User: What is the target, and where does the antibody sit on it?

Advisor: It is small ribosomal subunit protein bS20 from Bacteriovoracales. The site is mostly helical, with many arginines and lysines around a hydrophobic patch. All structures here are modeled, so every effect on binding is a prediction rather than a measurement.

User: The target sequence is: MANHKSAKKRIRQTEKRRTNNRWKTTRVRTQVKALRGLIEEGKKDEALKLLPVVQGLMDKLAKSSAMKKASAGRKVSRLAAQVSRLS

The starting Fv is: VH: QVELVQSGAEVKKPGESLKISCKGSGYTFTSYSIGWVRQAPGKGLEWMGIIYPGYSDTRYSPSFQGQVTISADKSISTAYLQWSSLKASDTAMYYCARKKWDDFDYAYGYWGQGTLVTVSS VL: DIALTQPASVSGSPGQSITISCTGTSSDVGYDLEVSWYQQHPGKAPKLMIYEDKRASSGVSNRFSGSKSGNTASLTISGLQAEDEADYYCSSYDFVNDISVFGGGTKLTVL

Predicted starting complex, target first:
């Protein structure tokens, strides 16, 4: 009796949440790639400008539970260290 | 020079425990992760898991979750792979590997020489 | 979760170019495959050759190059030499879950 309407609604809600998390993950991945490129090119000023954008996106991803908060914190900390080592 | 030196080959019987080691040198151990990779005889590479020693944080492949324990001792720059009860199917070469850069790299740039584990009656 | 599919074997003659494919399954719209490529000679540890589309170091011959299109990454070896005969593995990293996976491997034979 848990009827077809309840099951369909649950499926749609799961799909919407998965799609939203994919958009957040894709955005974080894109900006992390851009930041890594700047680090590899030694462009410290540009990397410093992008770093807070990456941190904000990581924090949003962690709040949505798509990524563990500890993992997000570790990733931001490691990127910041890489940027600070640029001359 | 970055170097990963693994413990020597092991010959064991089913049911025995085992802990093999991977000692890192030439870099700051807590700044980089160490992964473990299995290769059964004549087979391909299988990623087992990774440890982030600076955070005491470990991740496992779903295929190996609950099958092995990955750990590290920061004071001696050493990562470990451990079985509580070996099976014959654990016979394989085991490599440790360090990522090329900090946490965001996906590539393993440095590899240990491998530890052959043979489990037979 | 990503599974990586490679051909079991490829072959070529000295001086020719060959390409090894690595195809991932995509569970997400817009997901781009990021891979690294490893060479393994018999009895030796794997060696990182390519990460994304870059050589791992200046010690890796510029005959090795990487590329990708959609869910397929490719390793291309130009000017094939006998020493290139080895097993080749692609690997990908799940950035969100901190999980890596290897492809099944490709045996390259130089005829």
């Amino acid at each position: 009796m848990a009827n077809h309407k309840s099951a369909k609604k649950r499926i749609r809600q799961t799909e919407k949440r998965r799609t939203n998390n994919r958009w957040k993950t894709t955005r974080v991945r894109t900006q992390v790639k851009a930041l890594r490129g700047l680090i590899e090119e030694g462009k410290k000023d540009e990397a410093l400008k992008l770093l807070p954008v990456v941190q904000g996106l990581m924090d949003k991803l962690a709040k949505s539970s798509a990524m563990k908060k500890a993992s997000a914190g570790r990733k931001v900390s490691r990127l910041a260290a890489q940027v600070s080592r640029l001359s | 020079q970055v170097e990963l030196v693994q413990s020597g080959a092991e010959v064991k019987k089913p049911g025995e425990s085992l802990k093999i080691s991977c000692k890192g040198s030439g870099y700051t151990f807590t700044s980089y992760s160490i992964g473990w990779v299995r290769q059964a005889p004549g087979k391909g590479l299988e990623w087992m898991g990774i440890i982030y020693p600076g955070y005491s944080d470990t991740r496992y492949s779903p295929s190996f979750q609950g099958q092995v324990t990955i750990s590290a001792d920061k004071s001696i720059s050493t990562a470990y792979l451990q079985w509580s009860s070996l099976k014959a199917s654990d016979t394989a070469m085991y490599y440790c590997a360090r990522k090329k850069w900090d946490d965001f790299d996906y590539a393993y740039g440095y590899w240990g020489q491998g530890t052959l584990v043979t489990v037979s009656s | 979760d990503i599974a990586l599919t490679q051909p079991a074997s490829v072959s070529g003659s000295p001086g020719q170019s060959i390409t090894i494919s690595c195809t991932g399954t995509s569970s997400d719209v817009g997901y781009d495959l990021e891979v690294s490529w490893y060479q393994q000679h018999p009895g030796k540890a794997p060696k990182l050759m390519i990460y994304e589309d870059k050589r791992a170091s200046s010690g890796v011959s510029n005959r090795f190059s990487g590329s990708k299109s959609g869910n397929t990454a490719s390793l291309t070896i130009s000017g094939l030499q006998a020493e290139d005969e080895a097993d080749y593995y692609c690997s990908s990293y799940d950035f969100v879950n901190d999980i890596s996976v290897f492809g099944g491997g490709t045996k390259l034979t130089v005829l």

I number each chain sequentially, using H: for heavy, L: for light and no prefix for the target. Does H:D105Y render the binder less effective?

Advisor: No, it is predicted to be about equally effective. The CDR-H3 aspartate only grazes R36, whereas tyrosine rests against it. The loss of H:D103's salt bridge to R74 may offset that gain. The starting design remains the running best.

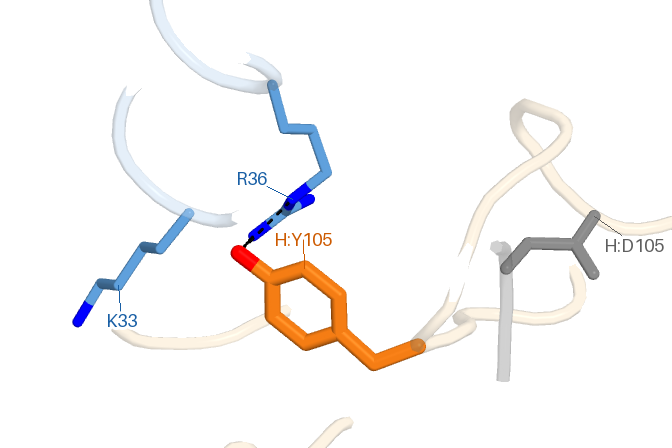
H:D105Y near K33 and R36, with the old side chain gray, the new one orange and target residues blue. Dashes in these pictures mark polar contacts in a single prediction; some don't hold up in repeat predictions, and the text doesn't count them.

User: Would H:F104W be considered an affinity-maturing substitution?

Advisor: No, predicted affinity stays flat. This CDR-H3 phenylalanine lies against V32, K75 and L79. Tryptophan also reaches V28 and M58 and hydrogen-bonds to the K75 backbone, but the wider contact brings no clear benefit and is not kept.

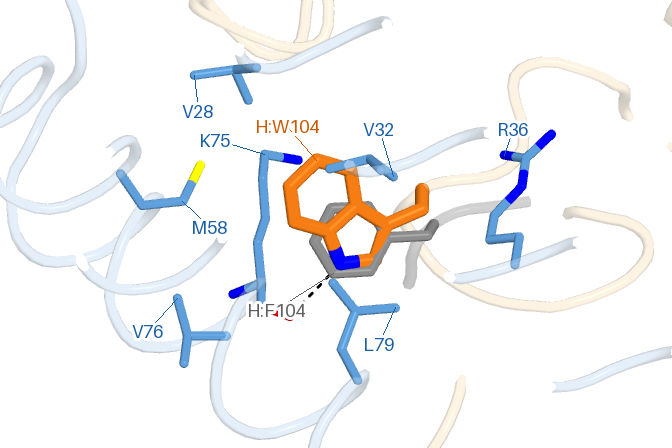
H:F104W among V28, V32, M58, K75 and L79.

User: How should the L:D98N variant rank against the running best?

Advisor: Far below it in predicted binding. The CDR-L3 aspartate hydrogen-bonds to S71 and forms salt bridges with R74 and K75. With asparagine, similar in shape but neutral, the antibody cannot be placed reliably, which suggests that the charge matters.

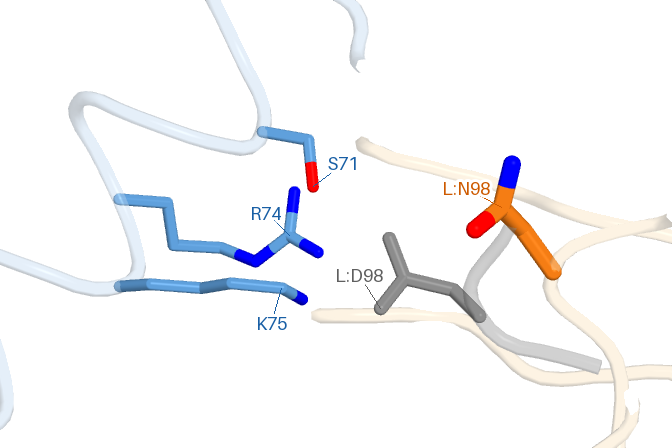
L:D98N overlaid on the earlier pose beside S71, R74 and K75.

User: In which direction do H:Y52W and H:D102Y together shift affinity?

Advisor: Neither; predicted affinity is about unchanged, and the pair is dropped. In CDR-H2, H:W52 contacts R78 where tyrosine contacted R74. In CDR-H3, H:Y102 keeps Q82, leaves R78, and replaces the salt bridge to R85 with packing and a hydrogen bond.

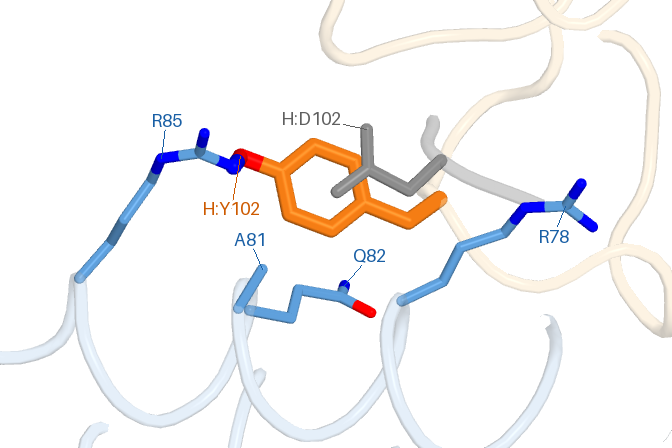
H:D102Y beside R78, Q82 and R85.

User: What do H:Y32H and H:Y55R do to the strength of the complex?

Advisor: They are predicted to weaken it greatly. H:Y32 in CDR-H1 only brushes R78, while H:Y55 in CDR-H2 lies against R74 and R78. No dependable pose emerges for the variant. An arginine facing arginines may be repelled, though neither substitution is isolated.

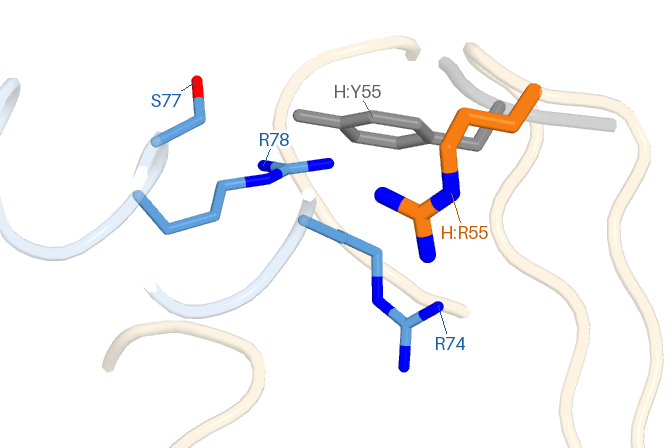
H:Y55R overlaid on the earlier pose beside R74, S77 and R78.

User: Is binding impaired by L:Y51H?

Advisor: No, predicted binding is preserved. Neither residue at this framework position touches the target consistently, and the running best stays as it is.

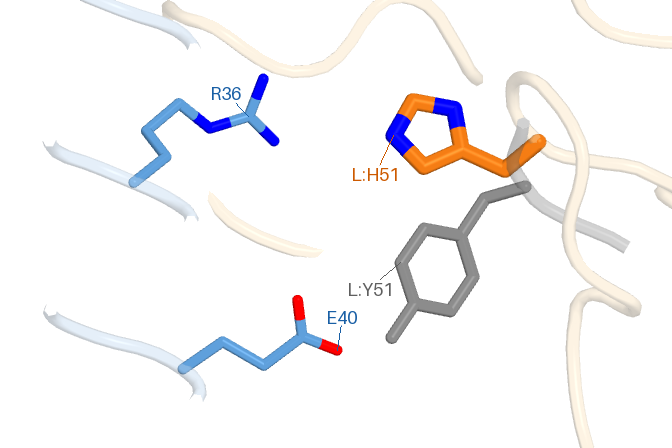
L:Y51H with R36 and E40.

User: Do H:Y55F and L:K54L render the binder less effective?

Advisor: Yes, it is predicted to be less effective, and its placement becomes uncertain. The ring beside R74 and R78 loses its hydroxyl, and CDR-L2 loses the lysine that pairs with E40. Either could contribute.

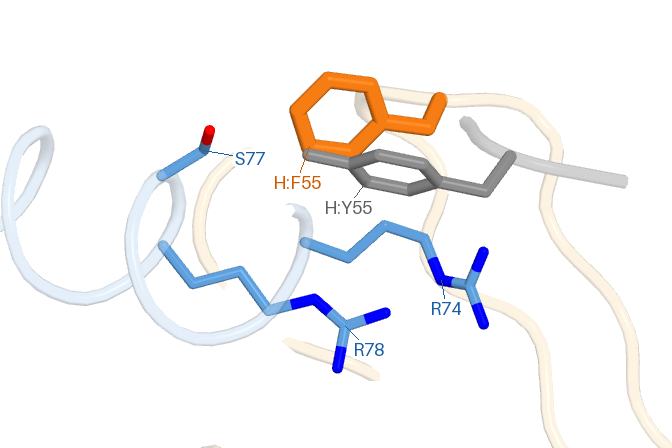
H:Y55F beside R74, S77 and R78.

User: Would L:Y93Q with L:D98W mature affinity?

Advisor: No, they sharply erode predicted affinity, leaving no trustworthy pose. L:Y93 in CDR-L3 only skims R29 and K75. Tryptophan puts neutral bulk where L:D98 pairs with R74 and K75, so lost charge is again a plausible cause, though the effects cannot be separated.

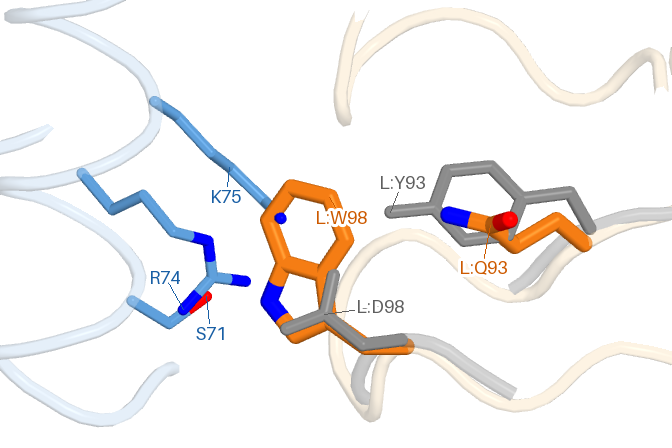
L:D98W and L:Y93Q overlaid on the earlier pose near S71, R74 and K75.

User: How should H:Y55F with H:D102M rank against the running best?

Advisor: About level in predicted binding, so neither is kept. H:F55 retains R78 and trades R74 for S77. Methionine retains Q82 but gives up R78 and the R85 salt bridge. Since H:Y55F is tolerated here, L:K54L becomes the likelier cause of the earlier pair's decline.

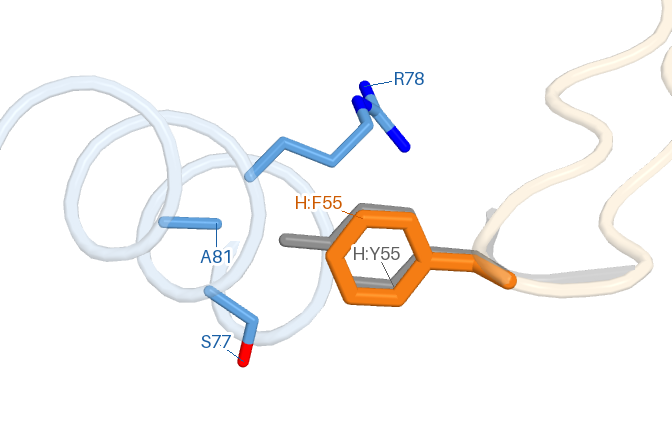
H:Y55F near S77, R78 and A81, with the old binder overlaid on the new pose.

User: Predict the direction in which H:Y55K shifts affinity.

Advisor: Downward; affinity is expected to drop steeply, and the model settles on no clear pose. As with arginine, a positive charge replaces the ring against R74 and R78. Repulsion, lost aromatic packing or both would fit, given that phenylalanine is tolerated.

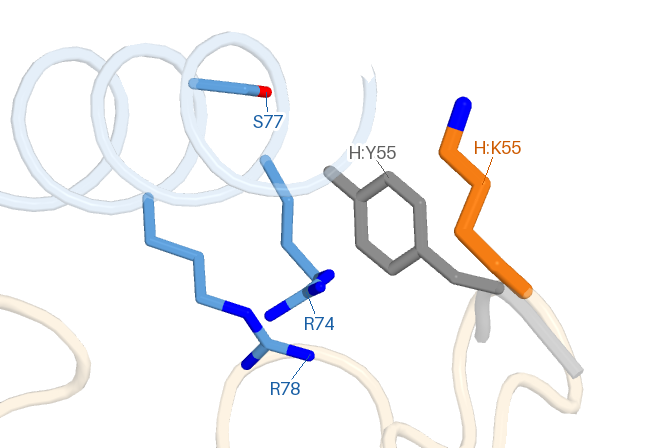
H:Y55K beside R74, S77 and R78.

User: What do H:Y52W and H:F104V do to the strength of the complex?

Advisor: They are predicted to strengthen it, and this variant becomes the running best. H:W52 rests on R74, as tyrosine did. The smaller H:V104 gives up V32, keeps K75 and L79, and gains a backbone hydrogen bond to R36. Less bulk may let the loop settle differently, but neither substitution earns the credit alone.

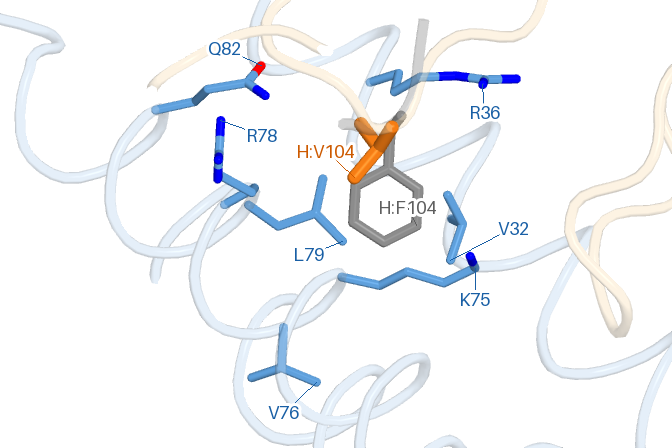
H:F104V among V32, R36, K75 and L79.

User: Is binding impaired by H:D102Y with L:V29A?

Advisor: Yes, predicted binding is impaired, so both are dropped. Tyrosine touches R78 and Q82 as aspartate does, while alanine in CDR-L1 loses valine's faint contact with R22. Backbone hydrogen bonds from H:T30 and H:S31 to R78 also disappear, which may contribute.

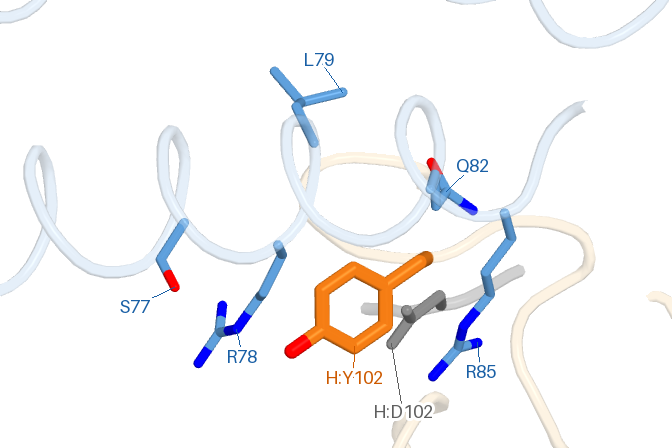
H:D102Y near R78, Q82 and R85.

User: Do H:K99P and L:E34Y render the binder less effective?

Advisor: No, it is predicted to be more effective, and both join the running best. Neither H:K99 nor its proline replacement makes lasting target contact. In CDR-L1, glutamate's salt bridges to R29 and K33 give way to a tyrosine that just grazes R29 and R36. Elsewhere, hydrogen bonds form from H:R59 to S71, the H:D102 backbone to R78, and H:D103 to Q82. Proline might reshape CDR-H3, but the substituted residues' own contacts do not explain the gain.

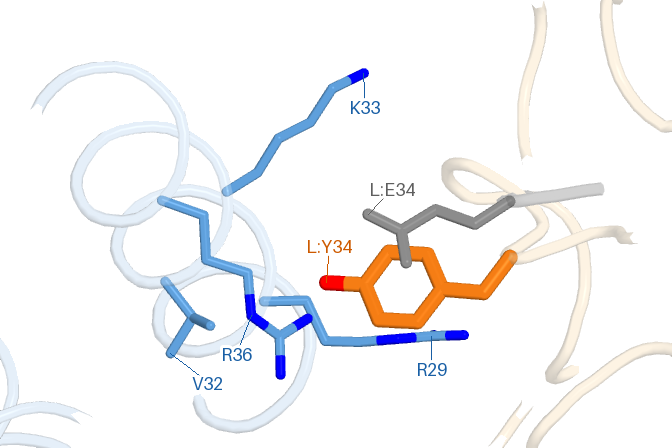
L:E34Y beside R29, K33 and R36.

User: Would H:D102Y alone now be considered affinity-maturing?

Advisor: Yes, it matures predicted affinity and is carried forward. Aspartate's hydrogen bonds to R78 and Q82 and its salt bridge to R85 give way to tyrosine packing against R78 and Q82. R78 also gains a salt bridge with H:D103 and regains its bond to the H:S31 backbone. Earlier pairs containing this substitution are level or worse, so its value seems to depend on the surrounding sequence.

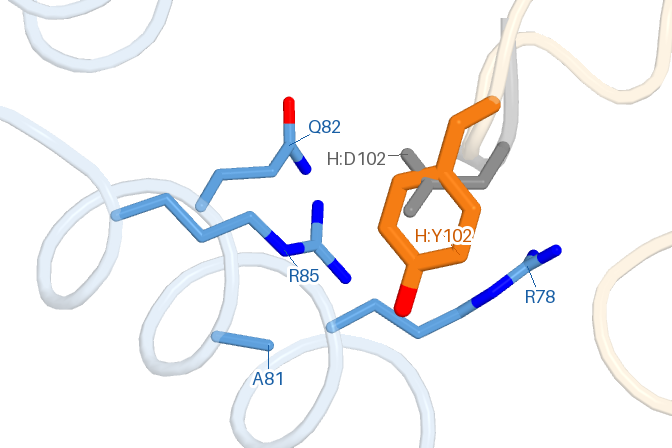
H:D102Y with R78, A81, Q82 and R85.

User: How should L:D98K rank against the running best?

Advisor: Far below it in predicted binding, with no reliable placement. Lysine reverses the charge that pairs with R74 and K75, probably turning attraction into repulsion.

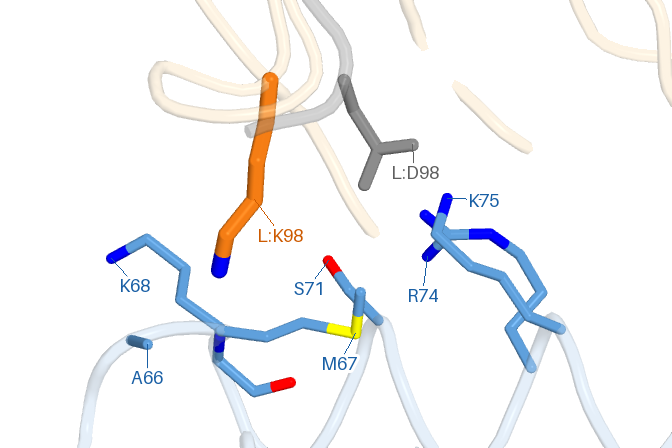
L:D98K overlaid on the earlier pose near K68, S71, R74 and K75.

User: Which way do H:D103L and L:Y93K shift affinity?

Advisor: Downward; a large drop is predicted. H:D103 forms salt bridges with R36 and R78 and hydrogen-bonds to Q82, while L:Y93 lightly touches K75. The variant docks differently, with leucine against Q55 and V76 and lysine just reaching S77. Both substitutions make the binder more positive, which plausibly suits this basic site poorly.

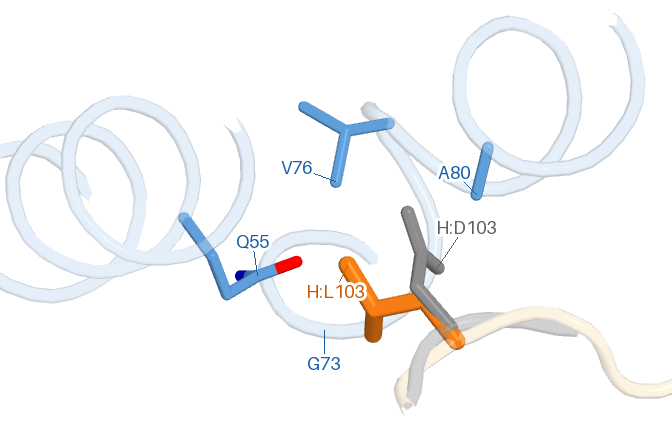
H:D103L near Q55 and V76, with the old binder overlaid on the new pose.

User: What do L:Y34G and L:D98S do to the strength of the complex?

Advisor: They are predicted to weaken it severely, leaving the pose unresolved. L:Y34 has no consistent target contact by now, whereas serine cannot reproduce L:D98's salt bridges to R74 and K75. That fits the other replacements of this aspartate, although glycine may also loosen CDR-L1.

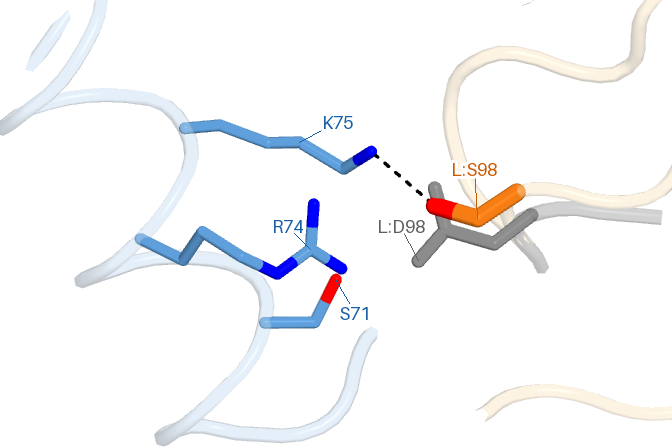
L:D98S beside S71, R74 and K75.

User: Which design is best overall?

Advisor: The one carrying H:Y52W, H:K99P, H:D102Y, H:F104V and L:E34Y. It is predicted to bind far better than the start, with moderate confidence in the modeled interface.

Its sequence is: VH: QVELVQSGAEVKKPGESLKISCKGSGYTFTSYSIGWVRQAPGKGLEWMGIIWPGYSDTRYSPSFQGQVTISADKSISTAYLQWSSLKASDTAMYYCARPKWYDVDYAYGYWGQGTLVTVSS VL: DIALTQPASVSGSPGQSITISCTGTSSDVGYDLYVSWYQQHPGKAPKLMIYEDKRASSGVSNRFSGSKSGNTASLTISGLQAEDEADYYCSSYDFVNDISVFGGGTKLTVL

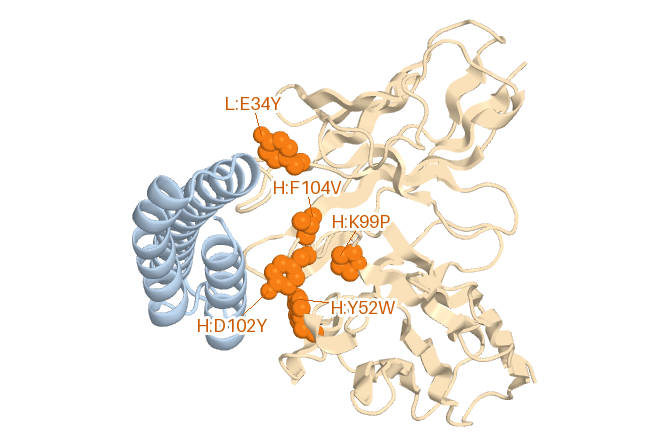
The final complex, with the target pale blue, the binder pale orange and side chains that differ from the start as orange spheres.

User: What does this target want from a binder?

Advisor: The predictions favor acidic side chains facing its basic residues. The clearest case is L:D98, against S71, R74 and K75, since every variant replacing it fares far worse. In the final model, H:D57 also pairs with R74, H:D103 with R36 and R78, and H:D105 with R78. A positive charge appears useful at L:K54, opposite E40.

They also favor aromatic rings along R74 and R78, supplied by H:W52, H:Y55 and, in a suitable background, H:Y102. L:F95 covers the hydrophobic V28, V32, M58 and M67, and L:V96 meets T25 and M67, though no variant tests either position.

They argue against removing the charge of L:D98, putting lysine or arginine at H:Y55, or combining H:D103L with L:Y93K. Extra bulk alone offers little at H:F104: tryptophan adds contacts without a predicted gain, while the best design carries valine.